The target is a transcriptional repressor from the FCB group, with this sequence: MTNQEAYSLLRQSGLRMTGLKREIVDLFLGGACGLSVKGVMANLLSTPAVSTVYRALNSLNKNGFLRYSVGPEGVVQYRCTSKYFPEHGHFCCTKCGGTIPVTRKLPRAFLDLLEQEYGVRVNSADFLLEGKCDKCRNL

The starting binder is a nanobody, numbered sequentially rather than by an antibody scheme: QVQLQESGGGLVQAGGSLRLSCAASGSIGSIYNGGWYRQAPGKQREFVAISIDDDTQYAGSVKGRFTISRDNAKNTVYLQMNSLEPEDTAVYYCNVPVGEDQYWGQGTQVTVSA

The predicted pose of the binder on its target:
Amino acid sequence: MTNQEAYSLLRQSGLRMTGLKREIVDLFLGGACGLSVKGVMANLLSTPAVSTVYRALNSLNKNGFLRYSVGPEGVVQYRCTSKYFPEHGHFCCTKCGGTIPVTRKLPRAFLDLLEQEYGVRVNSADFLLEGKCDKCRNL
Amino acid sequence: QVQLQESGGGLVQAGGSLRLSCAASGSIGSIYNGGWYRQAPGKQREFVAISIDDDTQYAGSVKGRFTISRDNAKNTVYLQMNSLEPEDTAVYYCNVPVGEDQYWGQGTQVTVSA
């Protein structure tokens, strides 16, 4: 999904698109992976007050662009929802920050093995690969 | 510097209720989110509830019995605990982001007798 398509969908859903919200949307569509407020602020070009970032993230969550999860240390992390970032994996380069969408799904046979091994049912699987991209792997 | 002080704990019989408070003081702005965690003896700290803006999440074991709320004018986070069970016995900690950092209170003991 292009950034312009995402902006259009968000406006149609009633979101008021501010400059900050556009920066955040661009960050997550670019492949940002599970960011806290601190992580989001570290990646912004603007320098907004922290309270403004909290409000923007919560607005994007209520509008359905982001979802959040809570870790054991109390840190809230945000991720793009599958509506805007398709339900499959992506690769994040740990050196340059570049991202590549991975359109392949985990094989059913592998998921069947995990279900058997752990006695669970897998209803969906998303994944993140981290490493060095072709530009960074020989440096 | 920021300090969080929990209060409202104590001893209560099963089926009873308690209301916990977490007041933030010091060099703070407005609190925007707040959460509650608990740690029973010999166990790791576990998530109980969080309030983010006007949204809330609860651990499955407390959903329907506990209610988190905030009073942003007082920089205070609350946890109303109803239908308490002995398994709810723990030290309860609040967790509040101030600025870019997370802060923890020192905890308040909740003991639920059978």

All structures and binding changes here are computed predictions, not laboratory observations.

Problem: True or false: with Y32R and G99V, the binder is predicted to bind less well than the starting sequence.

Solution: True, far less well. In the starting binder, Y32 in CDR1 rests against target Y54 and R55, while G99 in CDR3 grazes target V50 and Y54. The mutant cannot be placed reliably on the target. An arginine beside target R55 may be repelled, but the valine could also be responsible. The starting design remains the parent sequence.

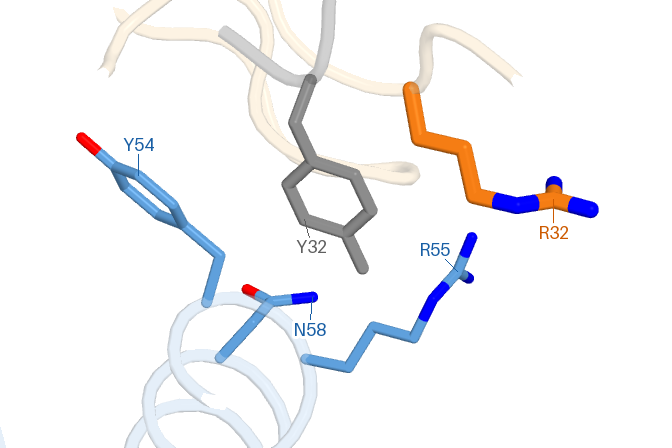
Y32R beside target Y54, R55 and N58, with the old side chain gray, the new one orange and target residues blue. These views use one predicted model apiece and draw its polar contacts as dashes; the description keeps to bonds found in a majority of the models.

Problem: Is the binder expected to bind better with I52S, T56F and N95R?

Solution: No, much worse, and no dependable complex emerges. Binder T56 and N95 hardly engage the target, whereas I52 in CDR2 sits against target Y68 and V76. A small, polar serine plausibly gives up that hydrophobic packing, though the three mutations cannot be separated.

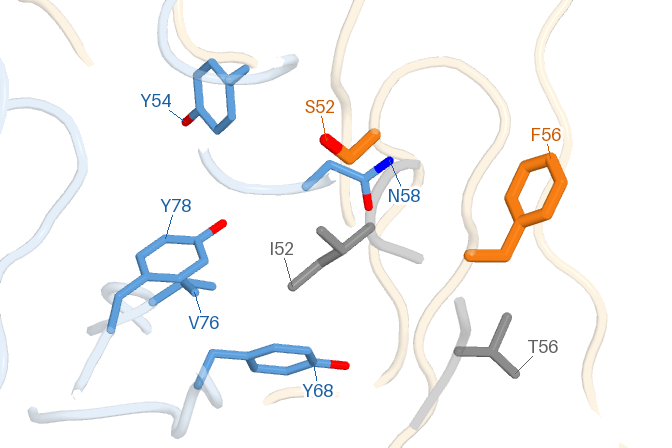
I52S and T56F, shown with target Y54, Y68, V76 and Y78.

Problem: Does the mutant with N33Q and E100L gain or lose predicted affinity?

Solution: It gains predicted affinity and becomes the parent sequence. In CDR3, E100 lies against target K38 and M41, while leucine keeps K38 and reaches target V37 and V50. These valines probably suit a hydrocarbon side chain better than a carboxylate. In CDR1, Q33 only brushes target Y54, G74 and V76, where N33 leans firmly on Y54. Binder Q102 also picks up target V75. Either mutation may contribute to the gain.

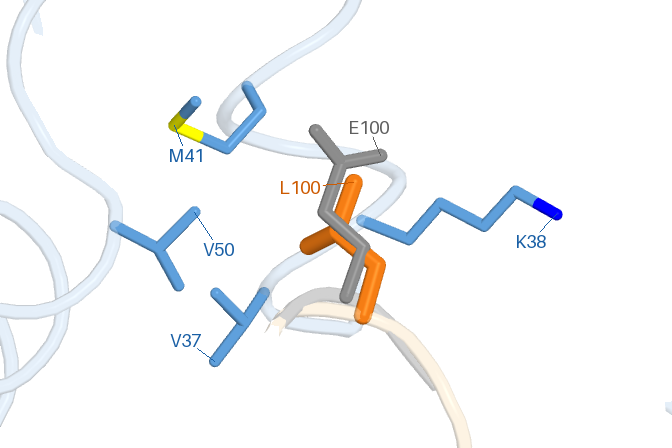
E100L among target V37, K38, M41 and V50.

Problem: True or false: with I50V and I52T, modelled binding falls below that of the parent sequence.

Solution: False; it is about the same, and the parent sequence stays. Both CDR2 side chains shrink. The new valine still meets target V70, and the threonine keeps target Y68 but lets go of V76. Binder D53 loses its salt bridge to target K62. Binder Q33 may compensate by settling against target Y54 and V76 and hydrogen bonding to Y78.

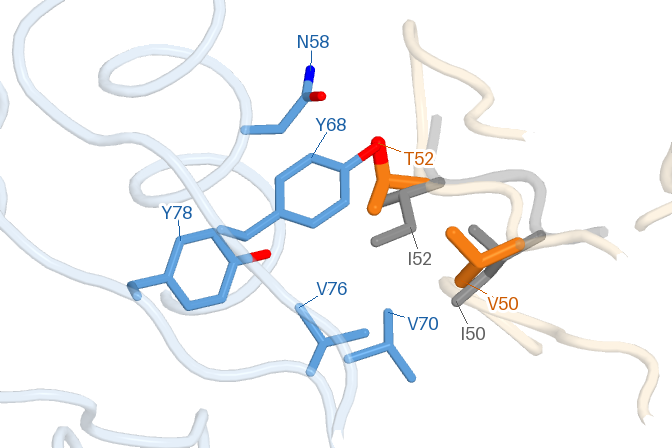
I52T and I50V near target Y68, V70 and V76.

Problem: Do I52T, P97W and G99S improve predicted binding?

Solution: No, they make it worse. In CDR3, P97 and G99 only skim the target, whereas W97 meets target V75 and hydrogen bonds to the G74 backbone, and the backbone of S99 bonds to target Y54. However, binder T52 gives up target V76, binder D53 loses target K62, and binder Q102 leaves target V75. The losses seem to outweigh the new contacts.

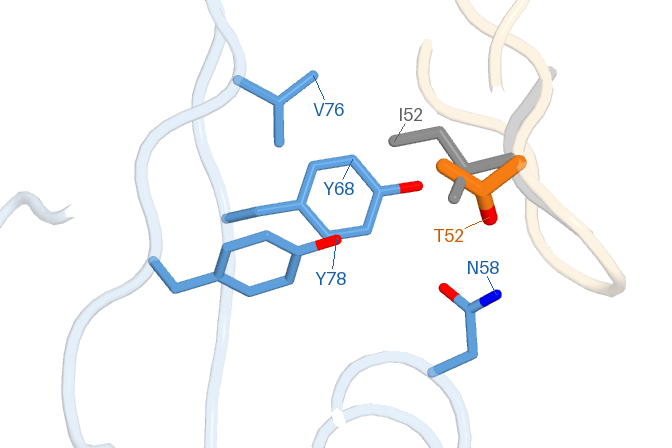
I52T with target N58, Y68, V76 and Y78.

Problem: Tell me whether predicted affinity rises or falls with Y32K, I50V and D54Q.

Solution: It falls sharply. Binder Y32 lies against target S51 and Y54, but lysine finds no lasting partner. In CDR2, neutral Q54 cannot keep the salt bridge that D54 makes with target K62. Since I50V preserves the contact with target V70 and is tolerated in an earlier mutant, the other two mutations are the likelier causes.

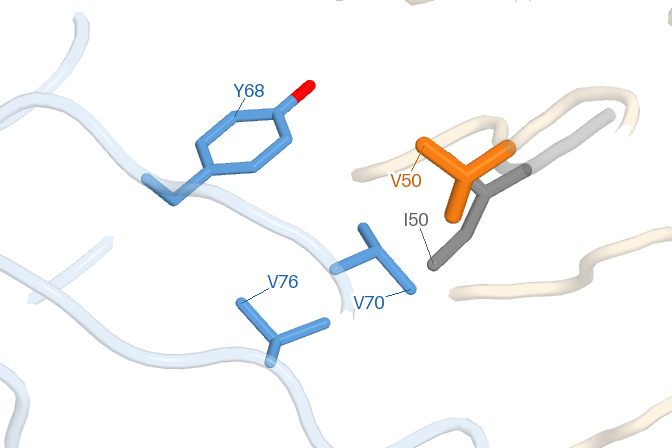
I50V beside target Y68, V70 and V76.

Problem: True or false: with I52Y and D53V, the binder is no longer expected to bind as well as the parent sequence.

Solution: True, predicted binding is weaker. The new tyrosine keeps target Y68 and V76, adds Y54 and hydrogen bonds to Y78. Binder V53 still touches target N58 but cannot form the salt bridge to K62. Other mutants lose that bridge harmlessly, so the contacts do not readily explain the decline.

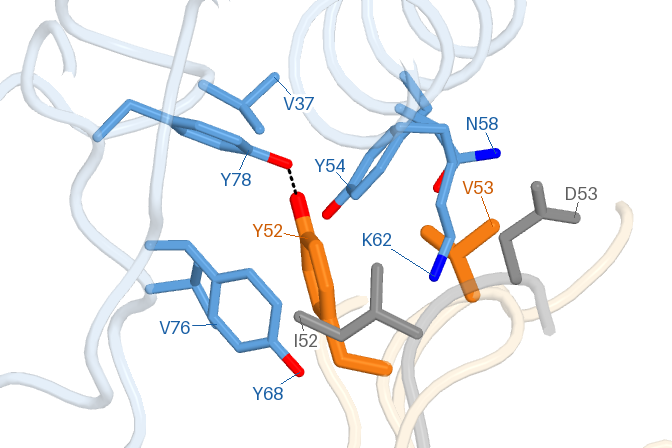
I52Y and D53V amid target Y54, N58, K62, Y68, V76 and Y78.

Problem: Is modelled binding better with S30E, D55N and Q57K?

Solution: No, about the same, so none is kept. Binder S30 has no stable partner, while E30 forms a salt bridge with target R55. In CDR2, N55 retains the hydrogen bond to target Y68 and adds N61, and K57 stays against Y68 while bonding to its backbone. Binder D53 switches from target K62 to R55. The added polar contacts may only repay the cost of shedding water.

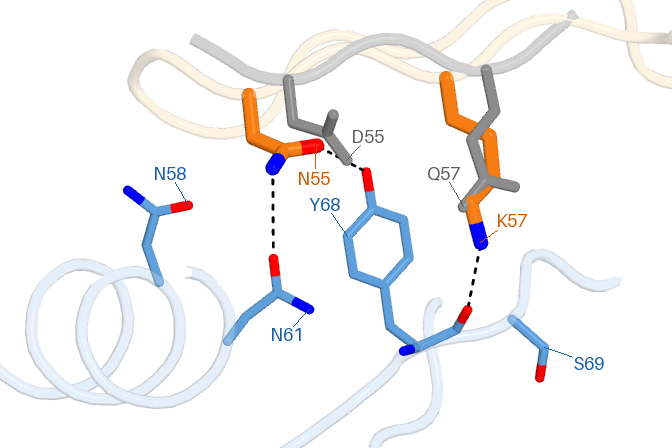
D55N and Q57K near target N58, N61, Y68 and S69.

Problem: Does the mutant with D55T and P97L gain or lose computed affinity?

Solution: Neither; it is essentially unchanged, and the parent sequence stands. Binder T55 preserves the aspartate's hydrogen bond to target Y68 and also touches K62. Binder L97 presses on target Y54, which proline only grazes. New hydrogen bonds form elsewhere, perhaps offset as binder D53 and Q102 release target K62 and V75, respectively.

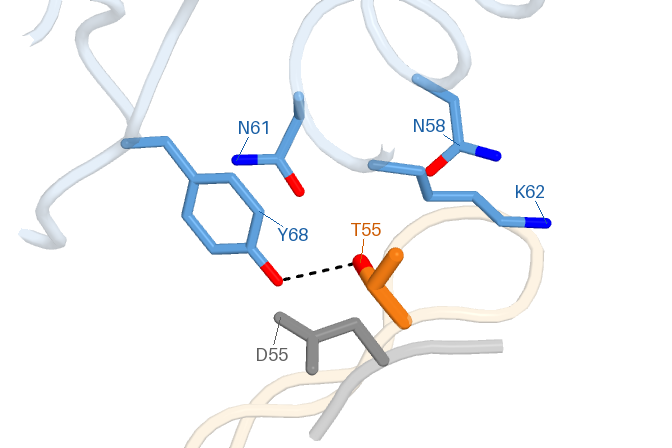
D55T with target N58, N61, K62 and Y68.

Problem: True or false: D55F and L100F leave predicted binding weaker than that of the parent sequence.

Solution: True, much weaker, with no trustworthy binding arrangement. Phenylalanine cannot supply the side-chain hydrogen bond from binder D55 to target Y68. Its rigid ring may also be too big for the spot that binder L100 fills among target V37, K38 and V50. Either could account for the loss.

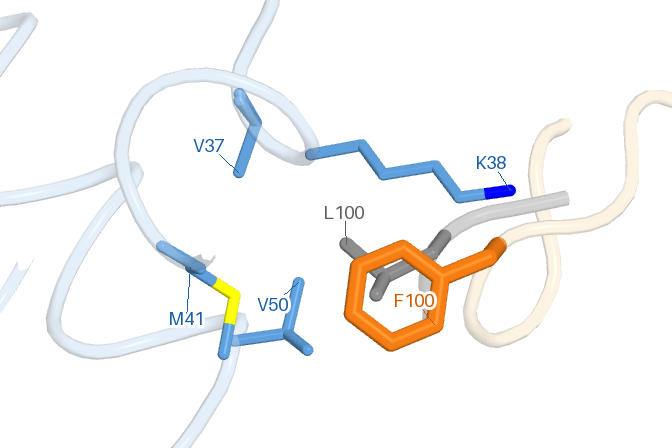
L100F beside target V37, K38, M41 and V50.

Problem: Is the binder predicted to hold the target better with D54Q and P97K?

Solution: No, worse. Binder Q54 hardly reaches target K62, and the salt bridges to that lysine from binder D54 and D53 disappear. Binder K97 engages target Y54 no more than proline does, while binder Q102 trades target V75 for a hydrogen bond to the E73 backbone. This second setback involving D54Q suggests that the negative charge matters.

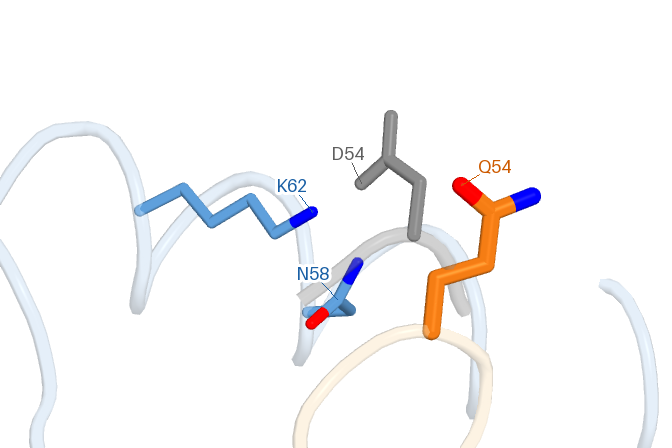
D54Q next to target N58 and K62.

Problem: Tell me whether D55Q, G99L and Q102W raise or lower the expected affinity.

Solution: They lower it greatly, and the mutant's position on the target is uncertain. In the parent sequence, D55 hydrogen bonds to target Y68, G99 skims target V50 and Y54, and Q102 rests on target V75. Every replacement is larger, so crowding is plausible, though the contacts cannot confirm it.

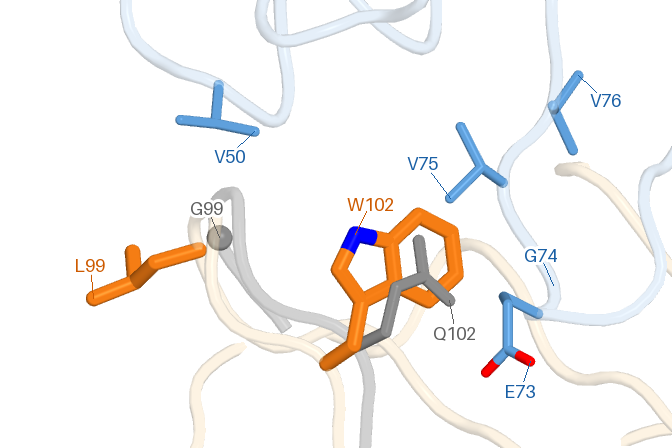
Q102W and G99L with target V50, E73, G74 and V75.

Problem: True or false: with P97F and G99E, the binder falls short of the parent sequence in predicted binding.

Solution: False; it is predicted to bind better, and both mutations join the parent sequence. Where P97 brushes target Y54, F97 lies against target G74, whose lack of a side chain may let a flat ring approach closely. Binder E99 hydrogen bonds to target Y54 through its backbone, so its charge is not obviously the benefit.

Elsewhere, binder Q33 bonds to the target G74 backbone, binder I52 reaches target Y54, and binder D54 bonds to target N58. The gain comes even though binder D53 and Q102 again release target K62 and V75.

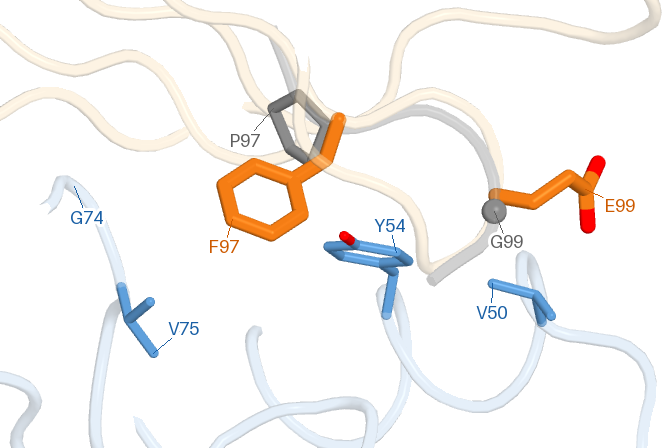
P97F and G99E near target V50, Y54, G74 and V75.

Problem: Does computed binding improve with Y32L, D54W and D55V?

Solution: No, it is far worse. Binder L32 covers target V50, S51 and Y54, just as the tyrosine does. But W54 forfeits the salt bridge to target K62 and the hydrogen bond to N58, and V55 touches target Y68 without bonding to it. Binder D53 and E99 lose hydrogen bonds too. The damage probably comes from stripping polar groups out of CDR2.

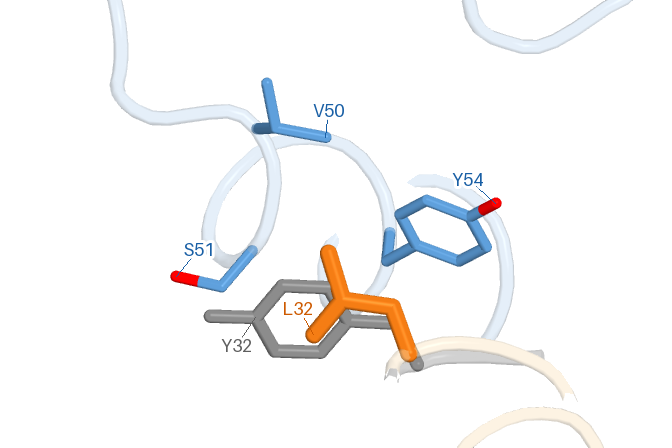
Y32L against target V50, S51 and Y54.

Problem: Does the mutant with Y32L, D53L and F97Y gain or lose modelled affinity?

Solution: It gains modelled affinity, and all three mutations enter the parent sequence. Binder L32 keeps target S51 and Y54. Binder L53 gives up the aspartate's hydrogen bond to target N58 but spreads along the helix over Y54, R55 and N58. Binder Y97, with its added hydroxyl, now hydrogen bonds to the target G74 backbone. Binder Q33 shifts its bond from that backbone to target Y54, while binder E99 loses its own bond to Y54. Broader packing and rearranged hydrogen bonds may both help.

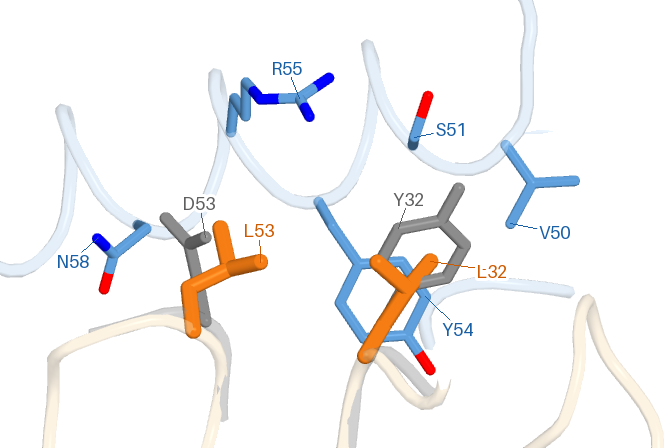
D53L and Y32L alongside target S51, Y54, R55 and N58.

Problem: True or false: with Q33G, L100D and Q102H, the binder is expected to bind less well than the parent sequence.

Solution: True, predicted binding weakens. Glycine removes the packing and hydrogen bond between binder Q33 and target Y54. Binder L100 contacts target V37, K38, M41 and V50, but the charged aspartate keeps only K38. Binder H102 retains a hydrogen bond to the target E73 backbone and swaps the one to G74 for packing against G74 and V75. The losses at binder positions 33 and 100 look the more costly.

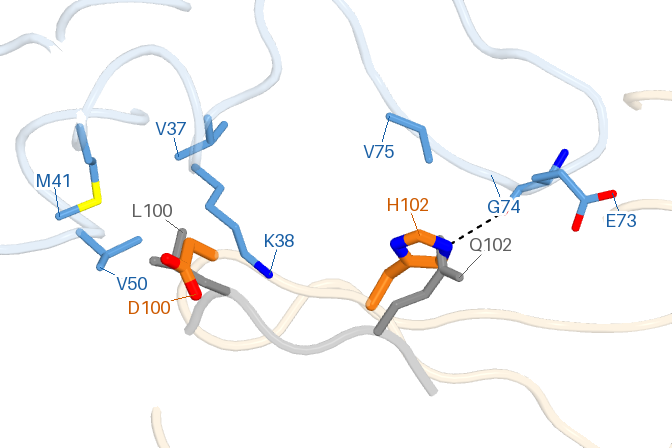
L100D and Q102H with target V37, K38, M41, V50, E73, G74 and V75.

The best design carries Y32L, N33Q, D53L, P97Y, G99E and E100L, and is predicted to bind far better than the starting nanobody, with a confidently modelled interface.

Its sequence is: QVQLQESGGGLVQAGGSLRLSCAASGSIGSILQGGWYRQAPGKQREFVAISILDDTQYAGSVKGRFTISRDNAKNTVYLQMNSLEPEDTAVYYCNVYVELDQYWGQGTQVTVSA

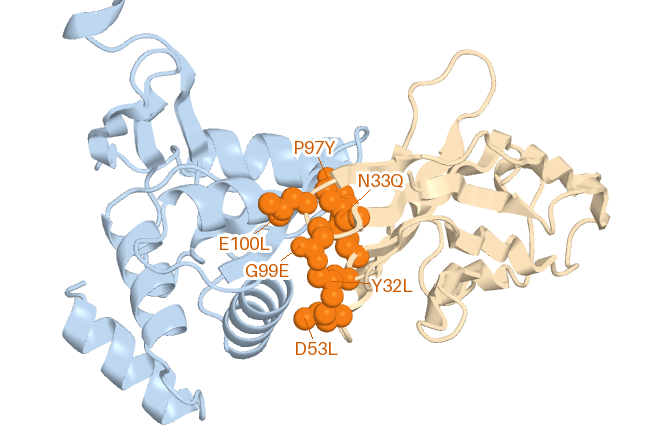
The whole final complex, with the target pale blue, the binder pale orange and side chains that differ from the start as orange spheres.

So what does this target want from a binder? Every mutant combines mutations, so preferences at single positions are inferences. The predictions favor medium-sized hydrophobic side chains against the target's helices: binder L100 for the patch of V37, K38, M41 and V50, and binder L53 near target Y54, with leucine or tyrosine at binder position 32. Along the target's strands, they favor keeping binder I52 against Y68 and V76, with binder Y37, F47 and I50 around V70.

The favored polar groups have specific partners. Binder D54 pairs with target K62 and N58, and binder Q33 with target Y54. Binder position 55 suits a short side chain that can hydrogen bond to target Y68, such as aspartate, asparagine or threonine. Binder Y97 and Q102 serve the target's backbone at G74 and E73.

The predictions disfavor mutants that put a positive charge at binder position 32 or 97, remove the acid at 54, place valine or leucine at 99, or replace L100 with aspartate or phenylalanine. Nor do they reward bulk for its own sake: binder Y52 and W97 each add contacts, yet both belong to mutants predicted to bind less well.